A binder for the DUF4259 domain-containing protein faced a chemically mixed surface. The site's helices placed glycine, alanine and leucine beside glutamine and arginine, and a loop added a run of positive charges. The problem was to cover the nonpolar patches without leaving polar groups cut off from both water and a partner. A series of nanobody (VHH) variants was ranked against this site. All structures and binding effects were computed, and none was measured.

The target sequence was: MSGLWGHGGAYQEWVEFLRRWAAFEPVDPGALPAVDEGTYDGDTMARLTAHAGRALGTRLQAWADTLVRAMEAATDEFSAGRELTQARTGLQSIRAVARHPGLPERLREQLGELVDRQVPDLQAQLERSLEEAARAEGPDTHWVEQRRRTLRDNALTRVLAQEPAPPAWQPSSGPRADAWAYDPAAAPRRRIVTD

The starting nanobody was: QVQLQESGGGLVQPGGSLRLSCAASGFLFSLFNMYWVRQAPEKGLEWVSTIENIGGSTYYKDSVKGRFTVSRDNAKNTLYLQMNSLKPEDAAQYYCATGEGPSDELDYRGQGTQVTVSS

Co-folded model of the target and the binder:
């Protein structure tokens, strides 16, 4: 499949990269070619956009689930702050793929917006979850104030103030089994019924 | 955990209309393509419609094109299917569905809502 440069070389490399990246396989985004929008018809560009959106969705969902679990497991404000810092680093890696310079500018803008739009909502979700937990636990307001400060001082939204570094090689990390259940028995969407 | 809950089905006469809803939870809804599929008695699952997560592009099975409209409200985590000019062959259990991953596989669907079209 890959290596058919006359029919979609850059397209094929990008689709294979997105598949591997979404599967948490080793990837090198720095080796990706530029996609010349003028080389491909609209249907091909729409397919690339769909592949990219799905891959970003998979990676961002897994990242979000990992963050929620890490914040639930954190036992003090230093460990919670460290988890938020690691989460921001991981989010910048995802943003670097969405904004990859090999993608056409219009597509980079669409994918960047898809990713960046989630960040304030995720931050607000963490804050709401904290307030719900505080109500359920009753009078221990000290841990709530610590966690509230940690969420504010290490906010996920801080990543939006800076452009991500160019994407770098990423080792295998494996899918997060507990983040979003993948049901291999589900029929492929294109094979359910097309007529 | 991922949950999809369909509603809005019912009994309608030919030519009538129904609006199906799908309430989603347990995942970042706006990041995923969403699908309507249906199953008539003694038949396999049939794809009806797709709405993409990026660009908002919509796609329809030929037999429903022009009569059905898929839409989504990302703020409410809700998928919709407006069905107009319903025909007896549209009678089915309707499911919303989503996929998670780089392939075209559908990972989840709800329990469905029944659409019945009778004269």

Residues were numbered sequentially along each chain, without an antibody numbering scheme. Each candidate carried one mutation in a binding loop (CDR1, CDR2 or CDR3) and was compared with the parent, the best design up to that point.

Scoring of phenylalanine 32 to tyrosine, in CDR1, placed the first candidate below the parent in predicted binding. Phe32 had rested against the target's helical Gly57 and Gln61. The variant could not be positioned reliably on the target, so no contacts were available to explain the cost of the added hydroxyl.

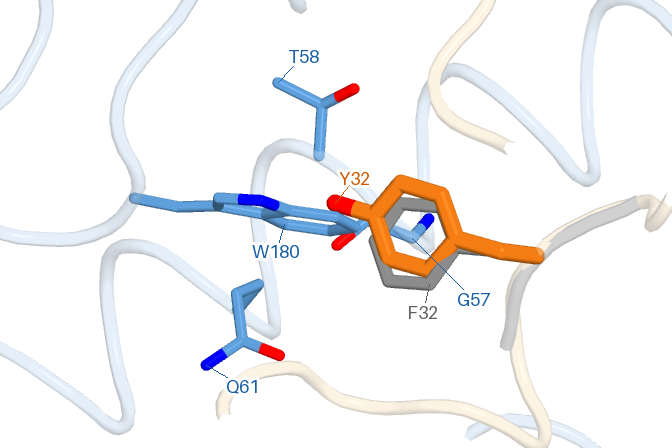
Phenylalanine 32 to tyrosine is laid onto the parent's pose, with the old side chain gray, the new one orange, and target Gly57, Thr58, Gln61 and Trp180 blue. Each close-up shows one of several predicted models, with close polar atoms joined by dashes; only those that persist from model to model count as bonds in the text.

Predicted affinity after mutating phenylalanine 32 to histidine was greatly improved. The nanobody shifted, and the smaller ring kept contact with target Gln61 while leaving Gly57; the binder's Leu31 now reached Gln61 too. A compact, polar ring may have suited the glutamine amide better than a phenyl group did. This candidate became the parent.

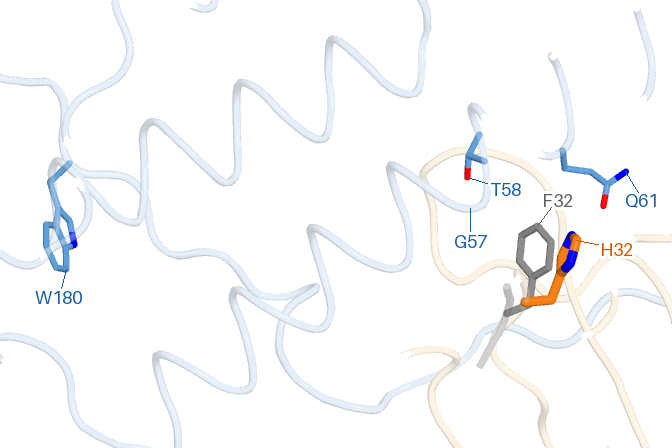
Phenylalanine 32 to histidine is shown beside target Gly57, Thr58, Gln61 and Trp180.

The model estimated that glutamate 100 to leucine, in CDR3, boosted binding. Glu100 had held a negative charge near the target's Asp65. Leu100 was neutral and formed a backbone hydrogen bond to target Thr58, while the binder's Pro102 came against target Ala22. Relief of charge repulsion was a likely contributor, and the mutation was carried forward with His32.

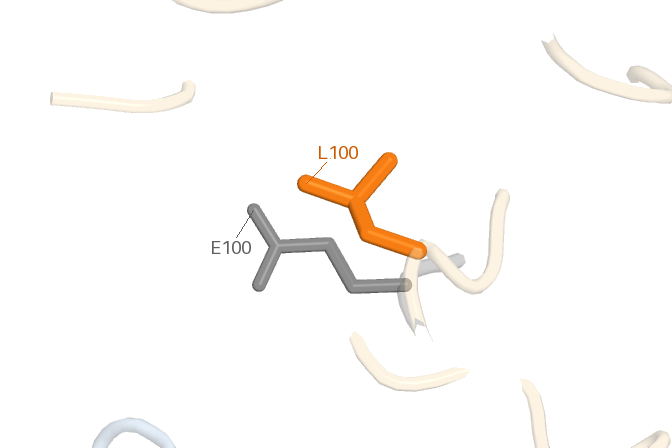
Glutamate 100 to leucine is shown with no target residue near enough to be drawn.

Glutamate 52 to tyrosine, in CDR2, came out about level with the parent in predicted binding. The ring settled against target Ala50, which the glutamate had only grazed. As the pose moved, the binder's Ile54 traded target Gln110 for Gly53 and Leu114, and its Leu31 left target Gly57. Gains and losses may have cancelled, and Glu52 stayed.

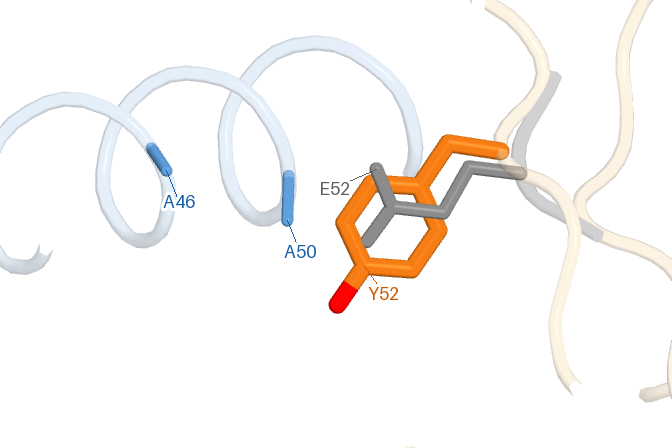
Glutamate 52 to tyrosine is shown with target Ala46 and Ala50.

Computed affinity after aspartate 104 to proline, in CDR3, was essentially unchanged. Asp104 had formed a salt bridge with target Arg54, whereas proline, in a shifted pose, found no lasting partner. The bridge apparently contributed little, as can happen when water competes for both charges. The parent was retained.

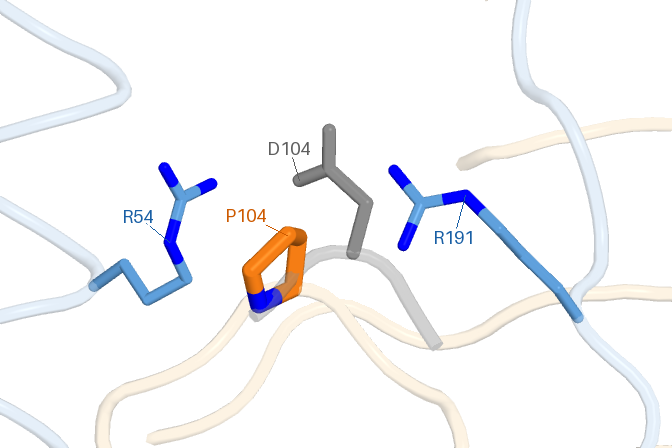
Aspartate 104 to proline is shown with target Arg54 and Arg191.

The model estimated that leucine 28 to threonine, in CDR1, made little difference to binding. The backbone hydrogen bond to target Gln61 survived, and a side-chain hydrogen bond replaced leucine's packing on that residue. With a change of pose, binder Pro102 gained a backbone hydrogen bond to target Arg54, and binder Ile54 exchanged target Gln110 and Leu111 for Gly53 and Leu114. The exchanges seemed to balance, and Leu28 was kept.

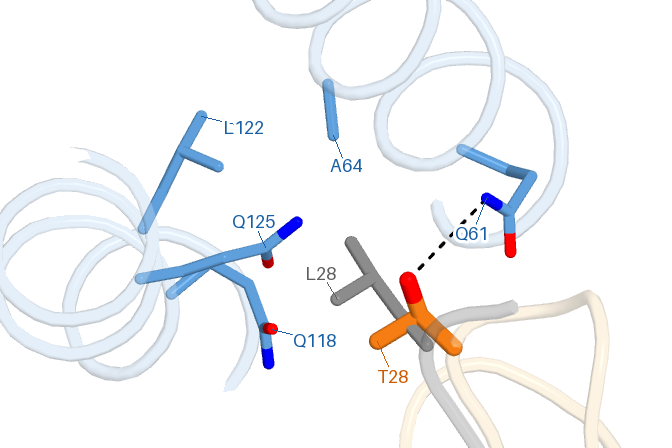
Leucine 28 to threonine is shown among target Gln61, Ala64, Gln118, Leu122 and Gln125.

Scoring of histidine 32 to arginine placed its predicted binding far below the parent's. In this parent, His32 both lay against target Gln61 and hydrogen-bonded to it. Arginine gave up both interactions for a hydrogen bond to the backbone of target Gly57. A long, flexible side chain was probably a poor substitute for the closely fitted ring, and His32 remained.

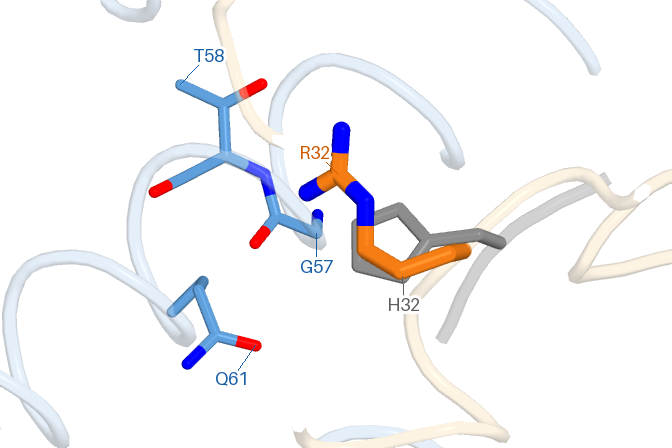
Histidine 32 to arginine is shown beside target Gly57, Thr58 and Gln61.

Predicted affinity after proline 102 to glutamate, in CDR3, was reduced. Both residues touched target Ala22, so the contacts did not explain the difference. The mutation may have loosened the loop, or introduced a charge without securing a partner for it. It was discarded.

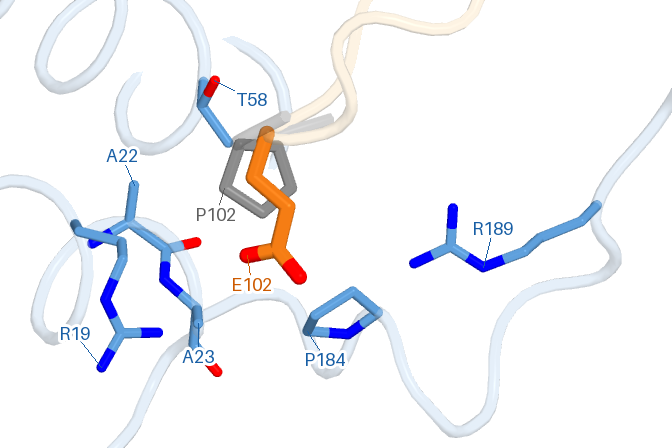
Proline 102 to glutamate is shown with target residues including Arg19, Ala22, Thr58 and Arg189.

The model estimated that isoleucine 54 to threonine, in CDR2, sharply diminished binding. Ile54 had nestled against target Thr49, Gln110 and Leu111. Threonine only brushed these residues and their neighbors Gly53 and Leu114; the pose also moved, and binder Leu31 lost target Leu114. The smaller, more polar side chain probably left this patch poorly filled, and the parent stood.

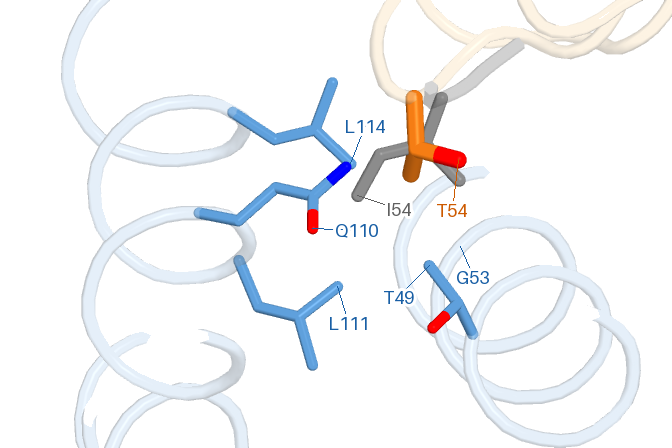
Isoleucine 54 to threonine is shown among target Thr49, Gly53, Gln110, Leu111 and Leu114.

Scoring of proline 102 to tyrosine placed it above the parent in predicted binding. Where proline had met only target Ala22, tyrosine also lay against Leu18, Arg19, His51, Arg54 and Ala55. Its side chain hydrogen-bonded to target His51, and its backbone to Arg54 and Thr58. The pose shifted and binder Gly101 lost its own backbone bond to Thr58, but a broad ring with a polar tip apparently more than repaid that loss. Tyr102 joined His32 and Leu100 in the new parent.

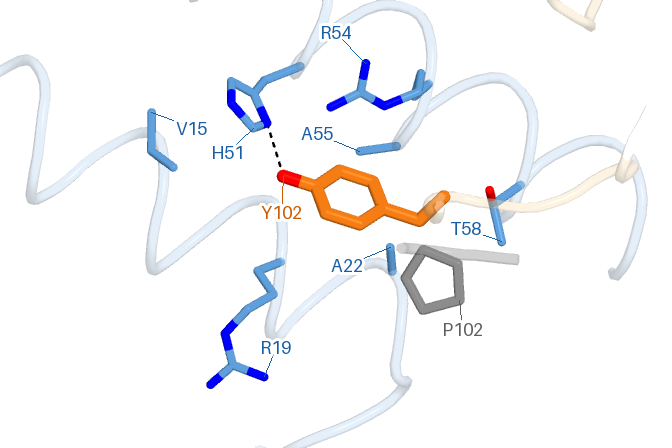
Proline 102 to tyrosine is shown with target Val15, Arg19, Ala22, His51, Arg54, Ala55 and Thr58.

Modelled affinity after asparagine 53 to serine, in CDR2, was reduced. The binder's Asn53 had sat against the target's Gly53 and hydrogen-bonded to its backbone, which glycine leaves unusually accessible. Serine held no consistent contact, probably because it was too short. A new contact between binder His32 and target Gly57 did not compensate, and Asn53 was kept.

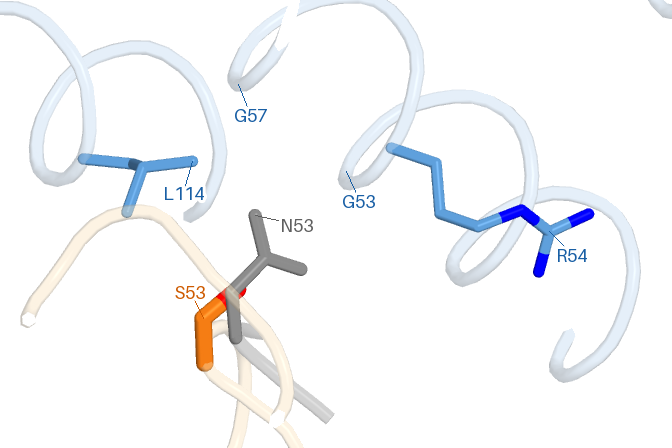
Asparagine 53 to serine is shown beside target Gly53, Arg54, Gly57 and Leu114.

The model estimated that isoleucine 54 to methionine diminished binding. Methionine kept isoleucine's partners and added target Gly53 and Leu114, but the nanobody shifted and its Leu31 lost target Gln61. Wider contact did not ensure a better fit, perhaps because the flexible chain cost more to order than branched isoleucine. The mutation was dropped.

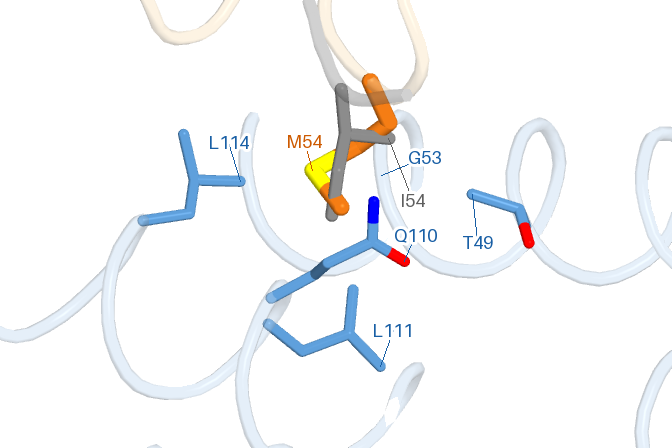
Isoleucine 54 to methionine is shown among target Thr49, Gly53, Gln110, Leu111 and Leu114.

Tyrosine 35 to phenylalanine, in CDR1, ranked about level with the parent in predicted binding. Tyr35 had leaned on Arg190 in the target's loop, while phenylalanine, in an altered pose, made no persistent contact. That interaction seemed dispensable, but with no gain from the mutation, the parent was retained.

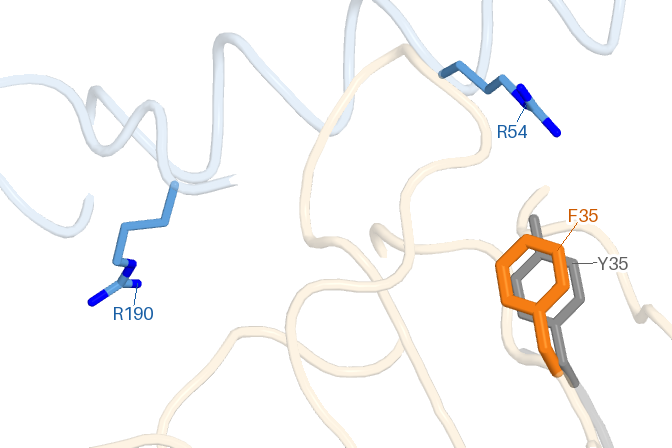
Tyrosine 35 to phenylalanine is shown with target Arg54 and Arg190.

Predicted affinity after tyrosine 102 to glutamine was greatly reduced. Of tyrosine's extensive packing and hydrogen bonds, only the contact with target Ala22 remained. Glutamine can also form hydrogen bonds, so the result suggested that the size and rigid shape of the ring mattered. Tyr102 stayed.

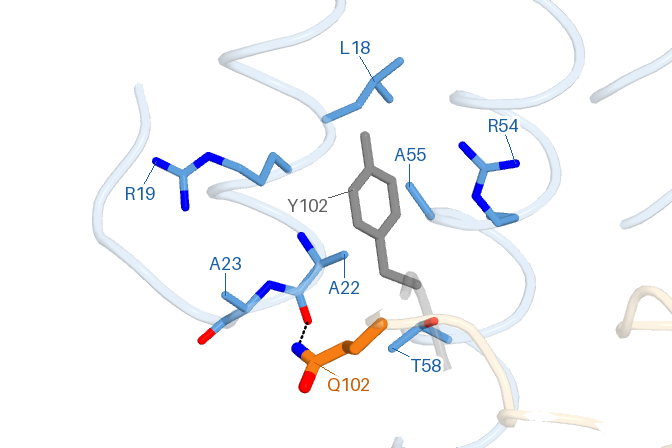
Tyrosine 102 to glutamine is shown with target residues including Leu18, Arg19, Ala22, Arg54 and Thr58.

The model estimated that asparagine 53 to threonine weakened binding. Like serine, threonine lost both the packing and the hydrogen bond at target Gly53. Binder His32 again picked up target Gly57, while binder Leu31 left target Gln61. Neither short alcohol seemed able to match the reach of the amide, and the parent stood.

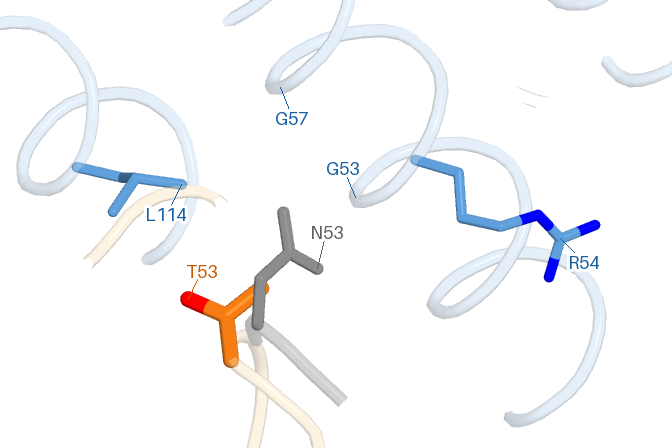
Asparagine 53 to threonine is shown beside target Gly53, Arg54, Gly57 and Leu114.

Scoring of glutamate 105 to aspartate, in CDR3, left predicted binding roughly level with the parent's. Glu105 had scarcely reached target Arg191, whereas aspartate formed a salt bridge with it. The cost of stripping water from the charges may have offset their attraction. The mutation was not adopted.

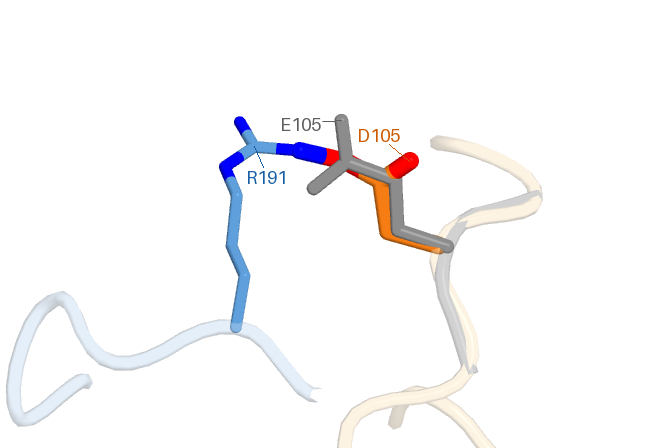
Glutamate 105 to aspartate is shown with target Arg191.

Computed affinity after isoleucine 54 to threonine, now made in the parent bearing Tyr102, was reduced. Firm packing on target Thr49, Gln110 and Leu111 again gave way to glancing contact. The penalty was smaller than before but pointed to the same need for nonpolar bulk, and Ile54 was kept.

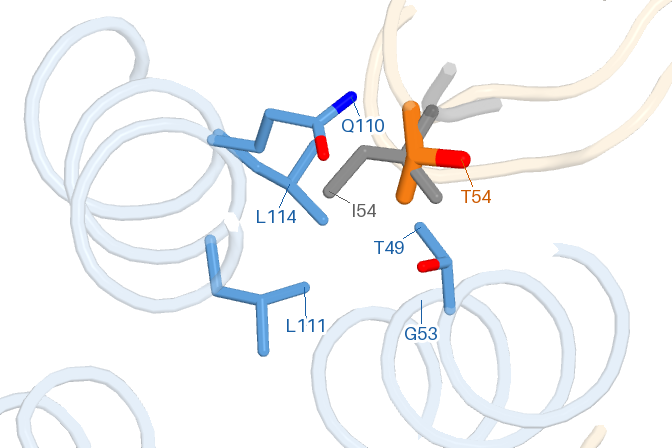
Isoleucine 54 to threonine is shown with target Thr49, Gly53, Gln110, Leu111 and Leu114.

The best design overall combined phenylalanine 32 to histidine, glutamate 100 to leucine and proline 102 to tyrosine. It ranked far above the start in predicted binding, and its interface was modelled with confidence.

Its sequence was: QVQLQESGGGLVQPGGSLRLSCAASGFLFSLHNMYWVRQAPEKGLEWVSTIENIGGSTYYKDSVKGRFTVSRDNAKNTLYLQMNSLKPEDAAQYYCATGLGYSDELDYRGQGTQVTVSS

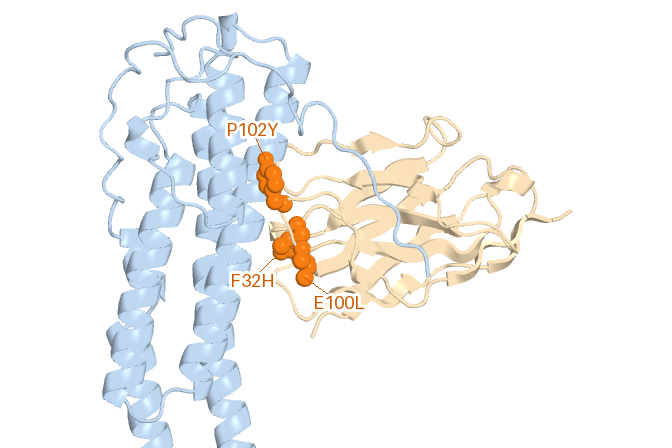
The whole final complex is shown with the target pale blue, the binder pale orange, and the side chains that differ from the start as orange spheres.

The predictions favored a binder that fitted the target's helices closely with all three loops. In CDR1 they preferred a compact, polar histidine at position 32, against target Gln61, to phenylalanine, tyrosine or arginine. In CDR2 they favored an amide at 53 that could reach the backbone of target Gly53, and a branched, nonpolar isoleucine at 54. In CDR3 they favored uncharged leucine over glutamate at 100, and at 102 a tyrosine able both to pack broadly and to hydrogen-bond to target His51. The binder's Ser30 and Leu31 added helical contacts, and its Val37, Trp47, Thr50, Leu106 and Arg109 met the target's loop at Arg190, Ile192 and Asp195, although none of these binder positions was varied.

The substitutions tried at binder positions 28, 35 and 52 mattered little, as did losing a salt bridge at 104 or gaining one at 105. The predictions counted against a negative charge near target Asp65, short alcohols at 53, threonine or methionine at 54, and flexible polar side chains in place of the ring at 102.